The target is the DUF7041 domain-containing protein from Araneoidea, or possibly one domain of it.

Target sequence: MPNEWDSNQISHVVVKPPPFWKHNPVLWFGRLEAQFELAKILNDTTKFNYVLSAVESDILNSVSDLVLKPPENGKYDALKKRLIKVHSESEDSNIRILL

Starting nanobody, numbered sequentially along the chain: QLQLVESGGGLVQAGGSLRLSCTASGFTIQVGWFRQGPGKEREFVASIQMAGDTTYYADSVKGRFTISRDNAKNTLYLQMNSLKSEDTAVYYCATGKRFSFGYYLPSSYKYWGKGTRVTVSS

Folding the sequences together gives this model.
Amino acid sequence: MPNEWDSNQISHVVVKPPPFWKHNPVLWFGRLEAQFELAKILNDTTKFNYVLSAVESDILNSVSDLVLKPPENGKYDALKKRLIKVHSESEDSNIRILL
Amino acid sequence: QLQLVESGGGLVQAGGSLRLSCTASGFTIQVGWFRQGPGKEREFVASIQMAGDTTYYADSVKGRFTISRDNAKNTLYLQMNSLKSEDTAVYYCATGKRFSFGYYLPSSYKYWGKGTRVTVSS
């Protein structure tokens, strides 16, 4: 049965995103993007799908407008920015409390 | 609790058509259609990733079956044309907690409907 794994996973480097880090999304995306670079993953849709594979549906439901109707181009960046914005606002509040 | 309900099964003669529906009670990122024929294991039929409407089909149904969705509803359709006796099965729709690259694997799906029976007579 053909699937995108057969064509995208010939590389010796495997992308295995950790579960999404709600408390440090910036670092999580940094880690994910390092894996993309090593695995030579460039395709926008492929990157977008890796994010979807690491984020559970209840979190995705909170950004469902973007998920269900993604832009034709730049969908990974759009999802990244939205997830960072939602969780960085919470992280900023936590940092201010600690300081 | 997410619930999936299939409908549209029935008795049809070979060469005929049926349209199955799968209605979800909430948000789904990925829906798969599977079937289980008499004495057989559950097998992959078709799937759709809801973000961007990417579809996949088993070789045995490619060109005969088509997934579509109603953008205004949480409902997917499986149009089944040129039906054969080998298509006789209970048809299930299913969804997972997350998107899975293993769209053809039953183990990728956490939530399953009860199924709808399709019988194709010769």

All structures and binding effects described here were predicted by computation, and none was measured.

## Trial 1: position 28

Valine in place of Thr28, in the nanobody's CDR1, was expected to enhance affinity and was carried forward. The change replaced a hydroxyl with a methyl group while keeping the branched shape. Neither residue made a lasting contact with the target, so the contacts did not explain the gain.

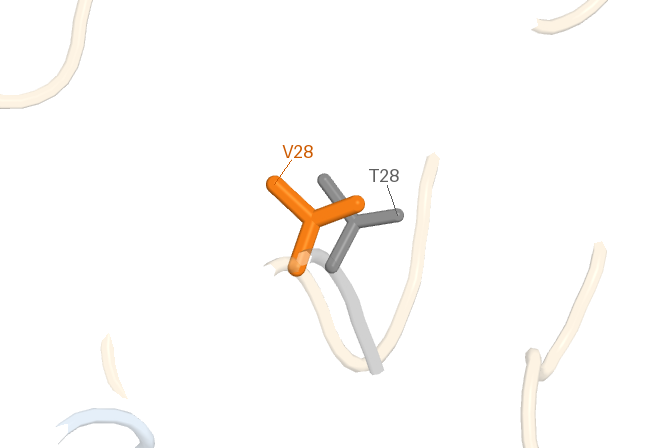
Valine in place of Thr28, with the old side chain gray and the new one orange; target residues, blue in the close-ups, were too distant to draw here. Only one of the repeated predictions is pictured each time, with dashes for its possible hydrogen bonds; the text goes by what most predictions agree on, which may be fewer bonds.

## Trial 2: position 49

Isoleucine in place of Gln49, in CDR2, was computed to be strongly unfavorable, and glutamine stayed. Its amide had hydrogen-bonded to Asn49 on a target helix. Isoleucine could not form that bond and found no steady partner, while binder Ile29 lost its packing against target Leu52. The position appeared to need a polar group.

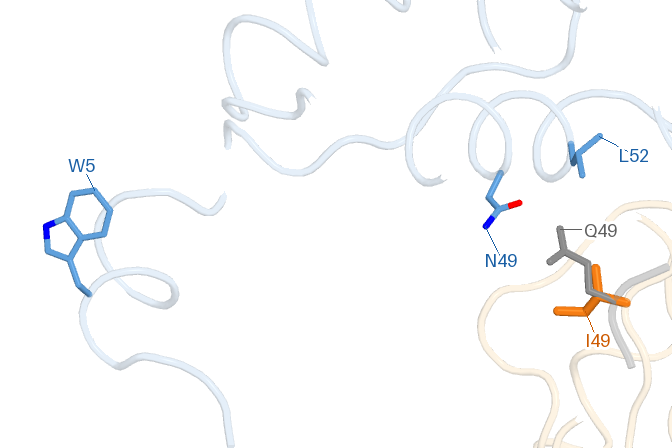
Isoleucine in place of Gln49, near target Trp5, Asn49 and Leu52.

## Trial 3: position 27

With tryptophan in place of Phe27, affinity was expected to fall, and the change was dropped. Phenylalanine lay along the target's helical residues Ser57, Leu60, Asn61, Ser64 and Leu68. Tryptophan kept these and reached Val67, but binder Ile29 came away from target Leu52. The larger ring may have gained its reach at the expense of nearby packing.

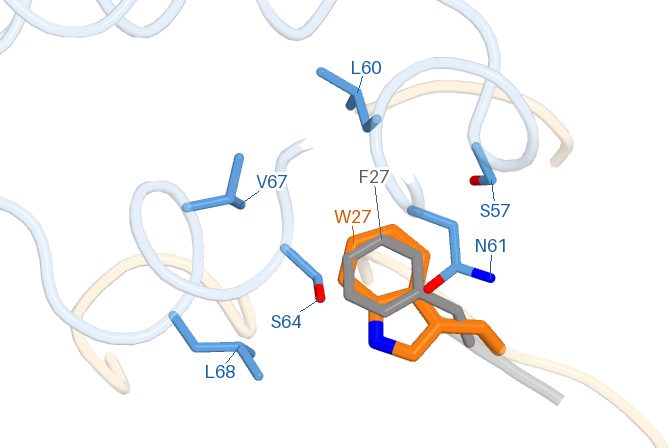
Tryptophan in place of Phe27, beside target Ser57, Leu60, Asn61, Ser64, Val67 and Leu68.

## Trial 4: position 52

Aspartate in place of Gly52, in CDR2, left predicted affinity essentially unchanged and was not adopted. Glycine had only grazed target Leu68 and Pro70, and the carboxylate found no regular partner, so little seemed to be lost or gained.

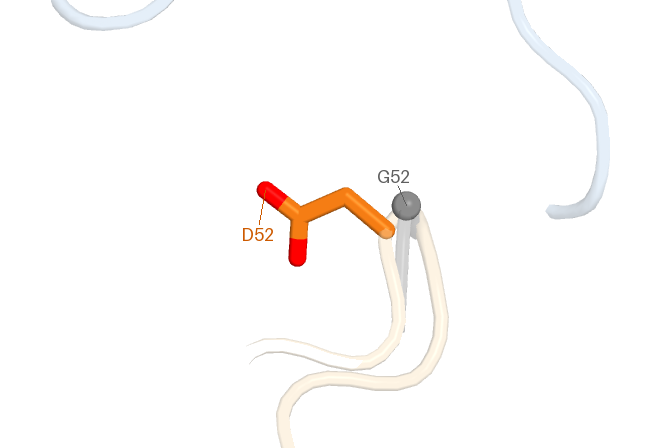
Aspartate in place of Gly52, with no target residue near enough to draw.

## Trial 5: position 52

Threonine in place of Gly52 was computed to be favorable, and it joined Val28 in the best design so far. Where glycine had merely brushed the target, threonine packed against its helical Phe48. A small side chain with a methyl group probably suited that aromatic ring better than the charged aspartate had.

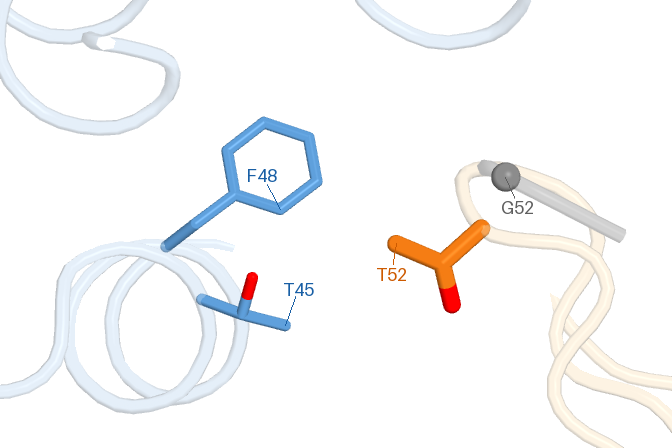
Threonine in place of Gly52, near target Thr45 and Phe48.

## Trial 6: positions 51, 52 and 97

This trial combined phenylalanine in place of Ala51, tryptophan in place of Thr52 and glutamine in place of Lys97. The set was expected to reduce affinity sharply and was discarded.

Ala51 had rested against target Phe48 and Val67, Thr52 against Phe48, and Lys97, in CDR3, had made backbone hydrogen bonds with target Ser57. The variant could not be placed reliably on the target. Crowding by two large rings near Phe48 was a plausible cause, though no change was tested separately.

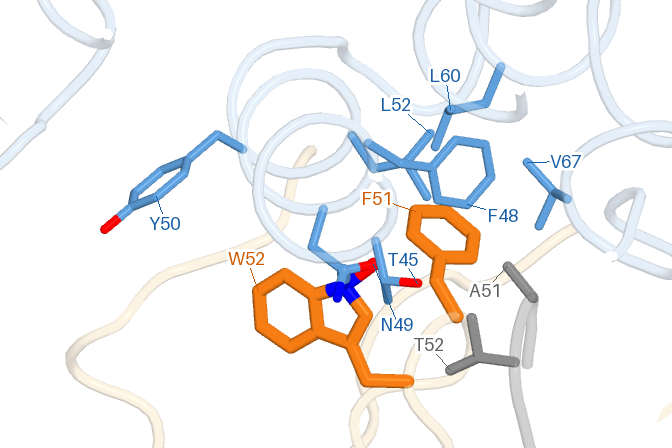
Phenylalanine in place of Ala51 and tryptophan in place of Thr52, with target residues including Phe48, Leu52 and Val67.

## Trial 7: position 99

Asparagine in place of Phe99, in CDR3, was computed to be highly unfavorable and was rejected. Phenylalanine had covered target Asn49, Leu52 and Ser53 while its backbone hydrogen-bonded to that of Leu52. With asparagine, no dependable binding arrangement emerged. Since asparagine has the same backbone groups, the missing ring was the likely cause.

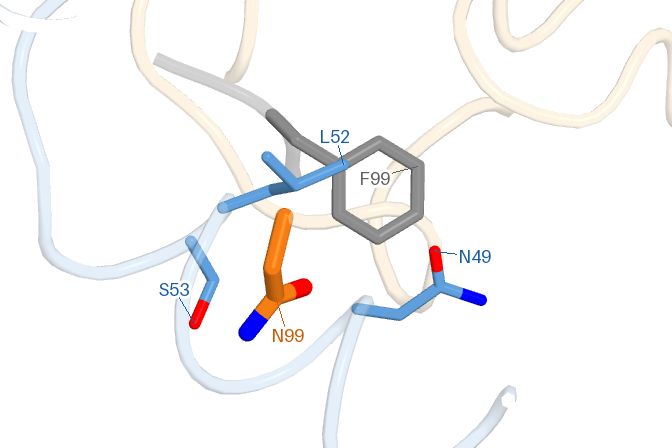
Asparagine in place of Phe99, overlaid on the earlier design's pose beside target Asn49, Leu52 and Ser53.

## Trial 8: position 49

Leucine in place of Gln49 was expected to reduce affinity, so glutamine again remained. Leucine traded the hydrogen bond to target Asn49 for packing against target Leu52, and binder Thr52 lost touch with target Phe48. The new hydrophobic contact may explain why leucine cost less than isoleucine, but it apparently could not cover the losses.

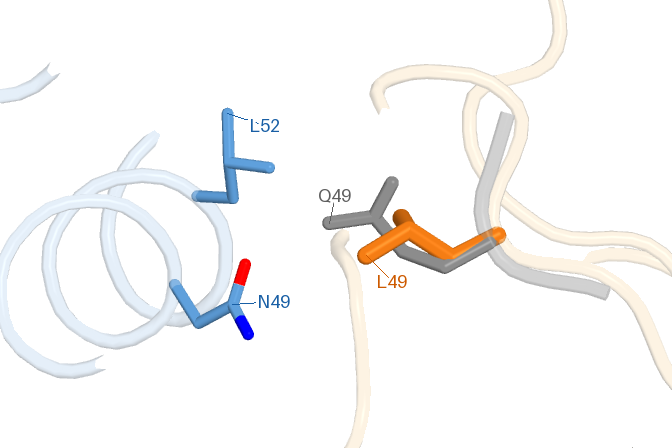
Leucine in place of Gln49, next to target Asn49 and Leu52.

## Trial 9: positions 51, 99 and 101

Glycine in place of Ala51, tyrosine in place of Phe99 and leucine in place of Phe101 were together computed to be very unfavorable, and none was kept.

Glycine gave up alanine's packing and only skimmed target Val67, Leu68 and Pro70. Tyrosine held target Asn49 and Leu52, including the backbone bond, but lost Ser53. Phe101 had lain against target Asn49, Tyr50 and Ser53, whereas leucine scarcely reached Tyr50. Although binder Phe27 picked up target Val67, packing thinned at every changed site, so no single change could be blamed.

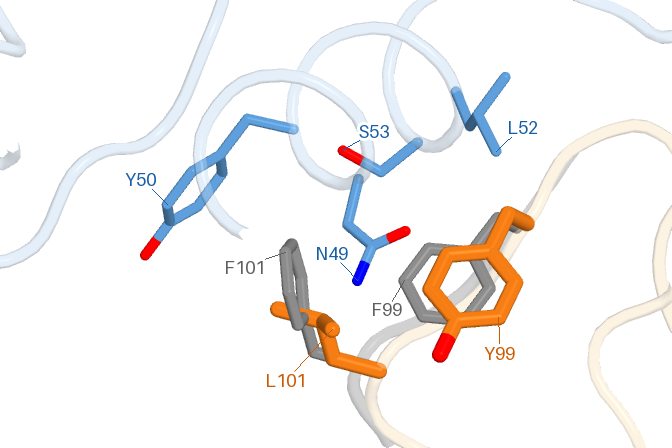
Tyrosine in place of Phe99 and leucine in place of Phe101, with target Asn49, Tyr50, Leu52 and Ser53.

## Trial 10: position 51

For asparagine in place of Ala51, a large reduction in affinity was expected, and alanine was retained. Contact shifted from target Phe48 and Val67 to Val67 and Leu68, and neighboring binder Thr52 lost Phe48 as well. A larger, polar amide probably fitted poorly in a hydrophobic spot that suited a methyl group.

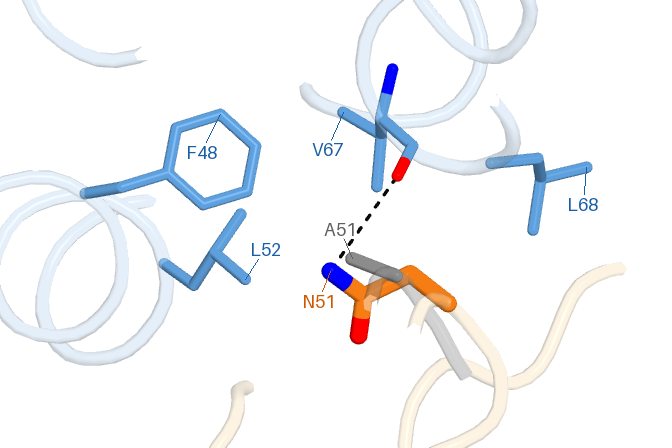
Asparagine in place of Ala51, near target Phe48, Leu52, Val67 and Leu68.

## Trial 11: position 101

Isoleucine in place of Phe101, in CDR3, was computed to be strongly unfavorable and was set aside. The ring had packed against target Asn49, Tyr50 and Ser53, and without it the complex could not be modelled with confidence. Hydrophobicity alone seemed insufficient: the site probably needed a broad, flat ring, consistent with leucine's poor contact earlier.

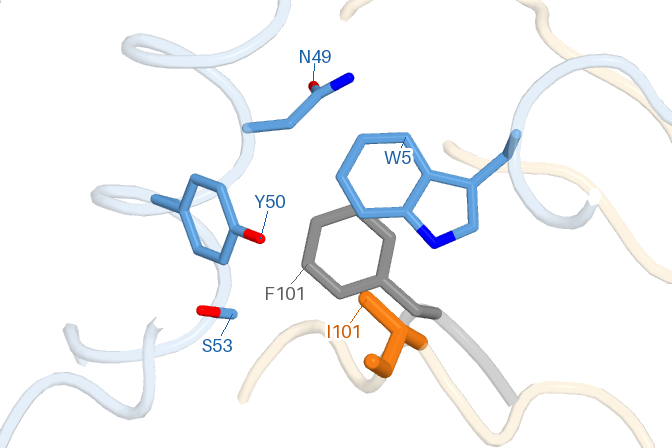
Isoleucine in place of Phe101, with target Trp5, Asn49, Tyr50 and Ser53.

## Trial 12: positions 49, 99 and 102

Asparagine in place of Gln49, tyrosine in place of Phe99 and aspartate in place of Gly102 were jointly expected to enhance affinity. All three entered the best design so far.

The shorter amide preserved the hydrogen bond to target Asn49. Tyrosine kept the packing and backbone bond with target Leu52, but left Asn49 and Ser53 to pack against and hydrogen-bond with Glu4. Glycine had lacked a steady partner, whereas aspartate hydrogen-bonded to target Asn3 and Trp5. Binder Tyr56 and Phe101 also gained packing against Glu4, with Tyr56 adding a hydrogen bond.

The benefit probably came from this polar network at the target's N-terminus, although the trial could not apportion the credit.

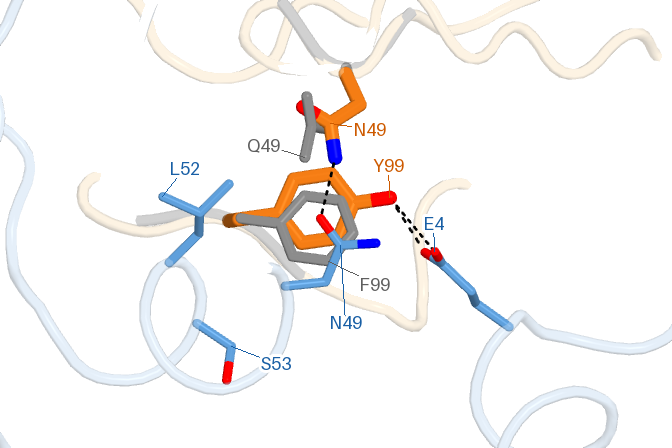
Tyrosine in place of Phe99 and asparagine in place of Gln49, with target Glu4, Asn49, Leu52 and Ser53.

## Trial 13: position 99

With asparagine in place of Tyr99, affinity was expected to drop steeply, so tyrosine stayed. It had linked target Glu4 and Leu52, and its replacement left no trustworthy model of the complex. As in trial 7, a small polar side chain seemed unable to stand in for the ring.

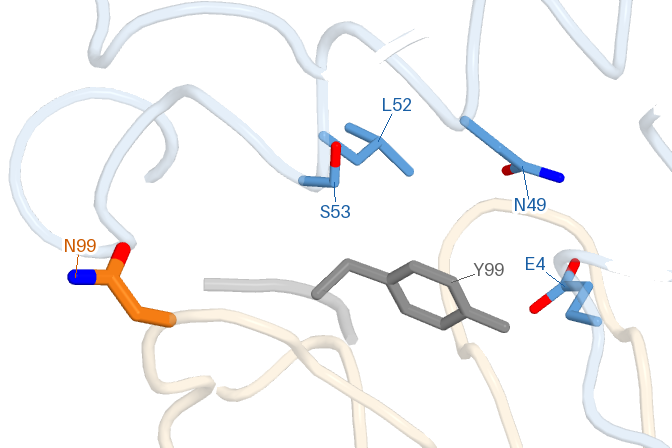
Asparagine in place of Tyr99, overlaid on the earlier design's pose near target Glu4, Asn49, Leu52 and Ser53.

## Trial 14: positions 51, 97 and 101

Tryptophan in place of Ala51, histidine in place of Lys97 and asparagine in place of Phe101 were computed to be highly unfavorable as a group and were not carried forward.

Ala51 had contacted target Phe48 and Val67, and Lys97 had bonded to Ser57. Phe101 had packed against target Glu4, Trp5, Asn49, Tyr50 and Ser53, with a backbone bond to Glu4. The variant's placement was too uncertain to assign new contacts. Crowding at 51 and loss of the ring at 101 were both plausible causes, and histidine's effect remained unknown.

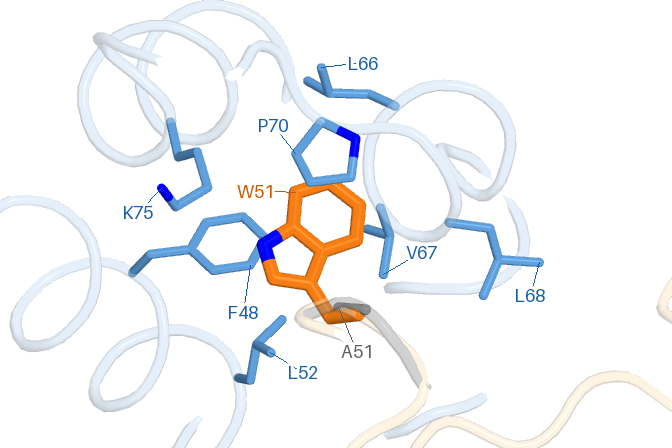
Tryptophan in place of Ala51, overlaid on the earlier design's pose among target residues including Phe48, Val67, Leu68 and Pro70.

## Trial 15: positions 49, 97 and 99

The binder received lysine in place of Asn49, glutamate in place of Lys97 and phenylalanine in place of Tyr99. The combination was expected to reduce affinity greatly and was rejected.

Lysine lost the hydrogen bond, only brushing target Trp5 and Asn49. Glutamate kept the backbone bonds to target Ser57 but brought a negative charge close to target Glu56, probably causing repulsion. Phenylalanine held target Leu52 and returned to Asn49 and Ser53, giving up Glu4.

Elsewhere, binder Phe27 gained target Val67, but binder Thr52 and Phe101 lost their packing against Phe48 and Glu4 respectively, and Asp102 lost its bond to target Asn3. Any of the three changes could have contributed.

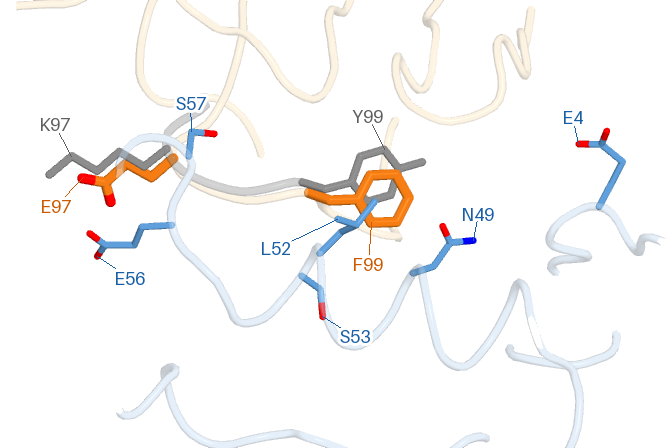
Phenylalanine in place of Tyr99 and glutamate in place of Lys97, with target residues including Glu4, Leu52, Glu56 and Ser57.

## Trial 16: positions 51, 101 and 104

Asparagine in place of Ala51, tyrosine in place of Phe101 and glutamate in place of Tyr104 were computed to be very unfavorable together, leaving the best design so far unchanged.

Ala51 had sat against target Phe48 and Val67, and Phe101 had bridged the target's N-terminal region and the helix around Tyr50. Tyr104 had packed against target Met1 and Asn3 and hydrogen-bonded to Asn3. No reliable complex was predicted for the variant. Asparagine at 51 had already been costly alone, so the trial said little about the other two changes.

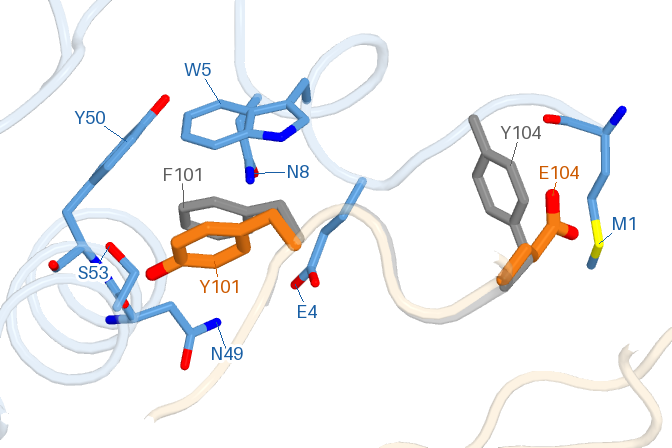
Tyrosine in place of Phe101 and glutamate in place of Tyr104, overlaid on the earlier design's pose with target residues including Met1, Glu4, Trp5 and Tyr50.

## The best design and what the target favors

The best design overall came from trial 12 and carried Val28, Asn49, Thr52, Tyr99 and Asp102. Together, these were expected to enhance affinity greatly over the starting nanobody.

Final sequence: QLQLVESGGGLVQAGGSLRLSCTASGFVIQVGWFRQGPGKEREFVASINMATDTTYYADSVKGRFTISRDNAKNTLYLQMNSLKSEDTAVYYCATGKRYSFDYYLPSSYKYWGKGTRVTVSS

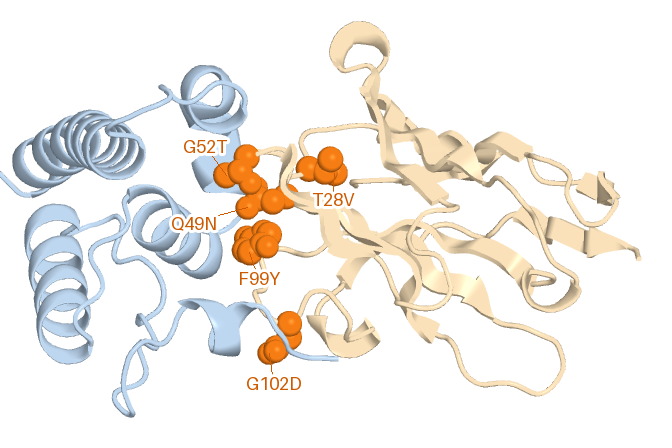
The whole final complex, with the target pale blue, the binder pale orange and the side chains that differ from the start as orange spheres.

In CDR3, the predictions favored aromatic rings at binder positions 99 and 101, set against the target helix from Asn49 to Ser53. Tyr99 and Asp102, favored in combination with binder Asn49, added hydrogen bonds to the target's N-terminal residues, which binder Phe44, Tyr56, Tyr103 and Tyr104 also contacted. Binder Lys97 held target Ser57 through its backbone, and Arg98, which was never varied, formed a salt bridge with target Glu56.

In CDR2, they favored an amide at 49 to bond with target Asn49, and compact alanine and threonine at 51 and 52 against target Phe48. In CDR1, they favored phenylalanine at 27 along the helical surface around target Leu60, and valine at 28 for reasons the contacts did not reveal.

The predictions argued against aliphatic residues at 49, tryptophan at 27, asparagine at 51 and removal of the ring at either 99 or 101. Less firmly, because they appeared only in combinations, glycine at 51, bulky rings at 51 or 52, lysine at 49 and a negative charge at 97 also looked best avoided.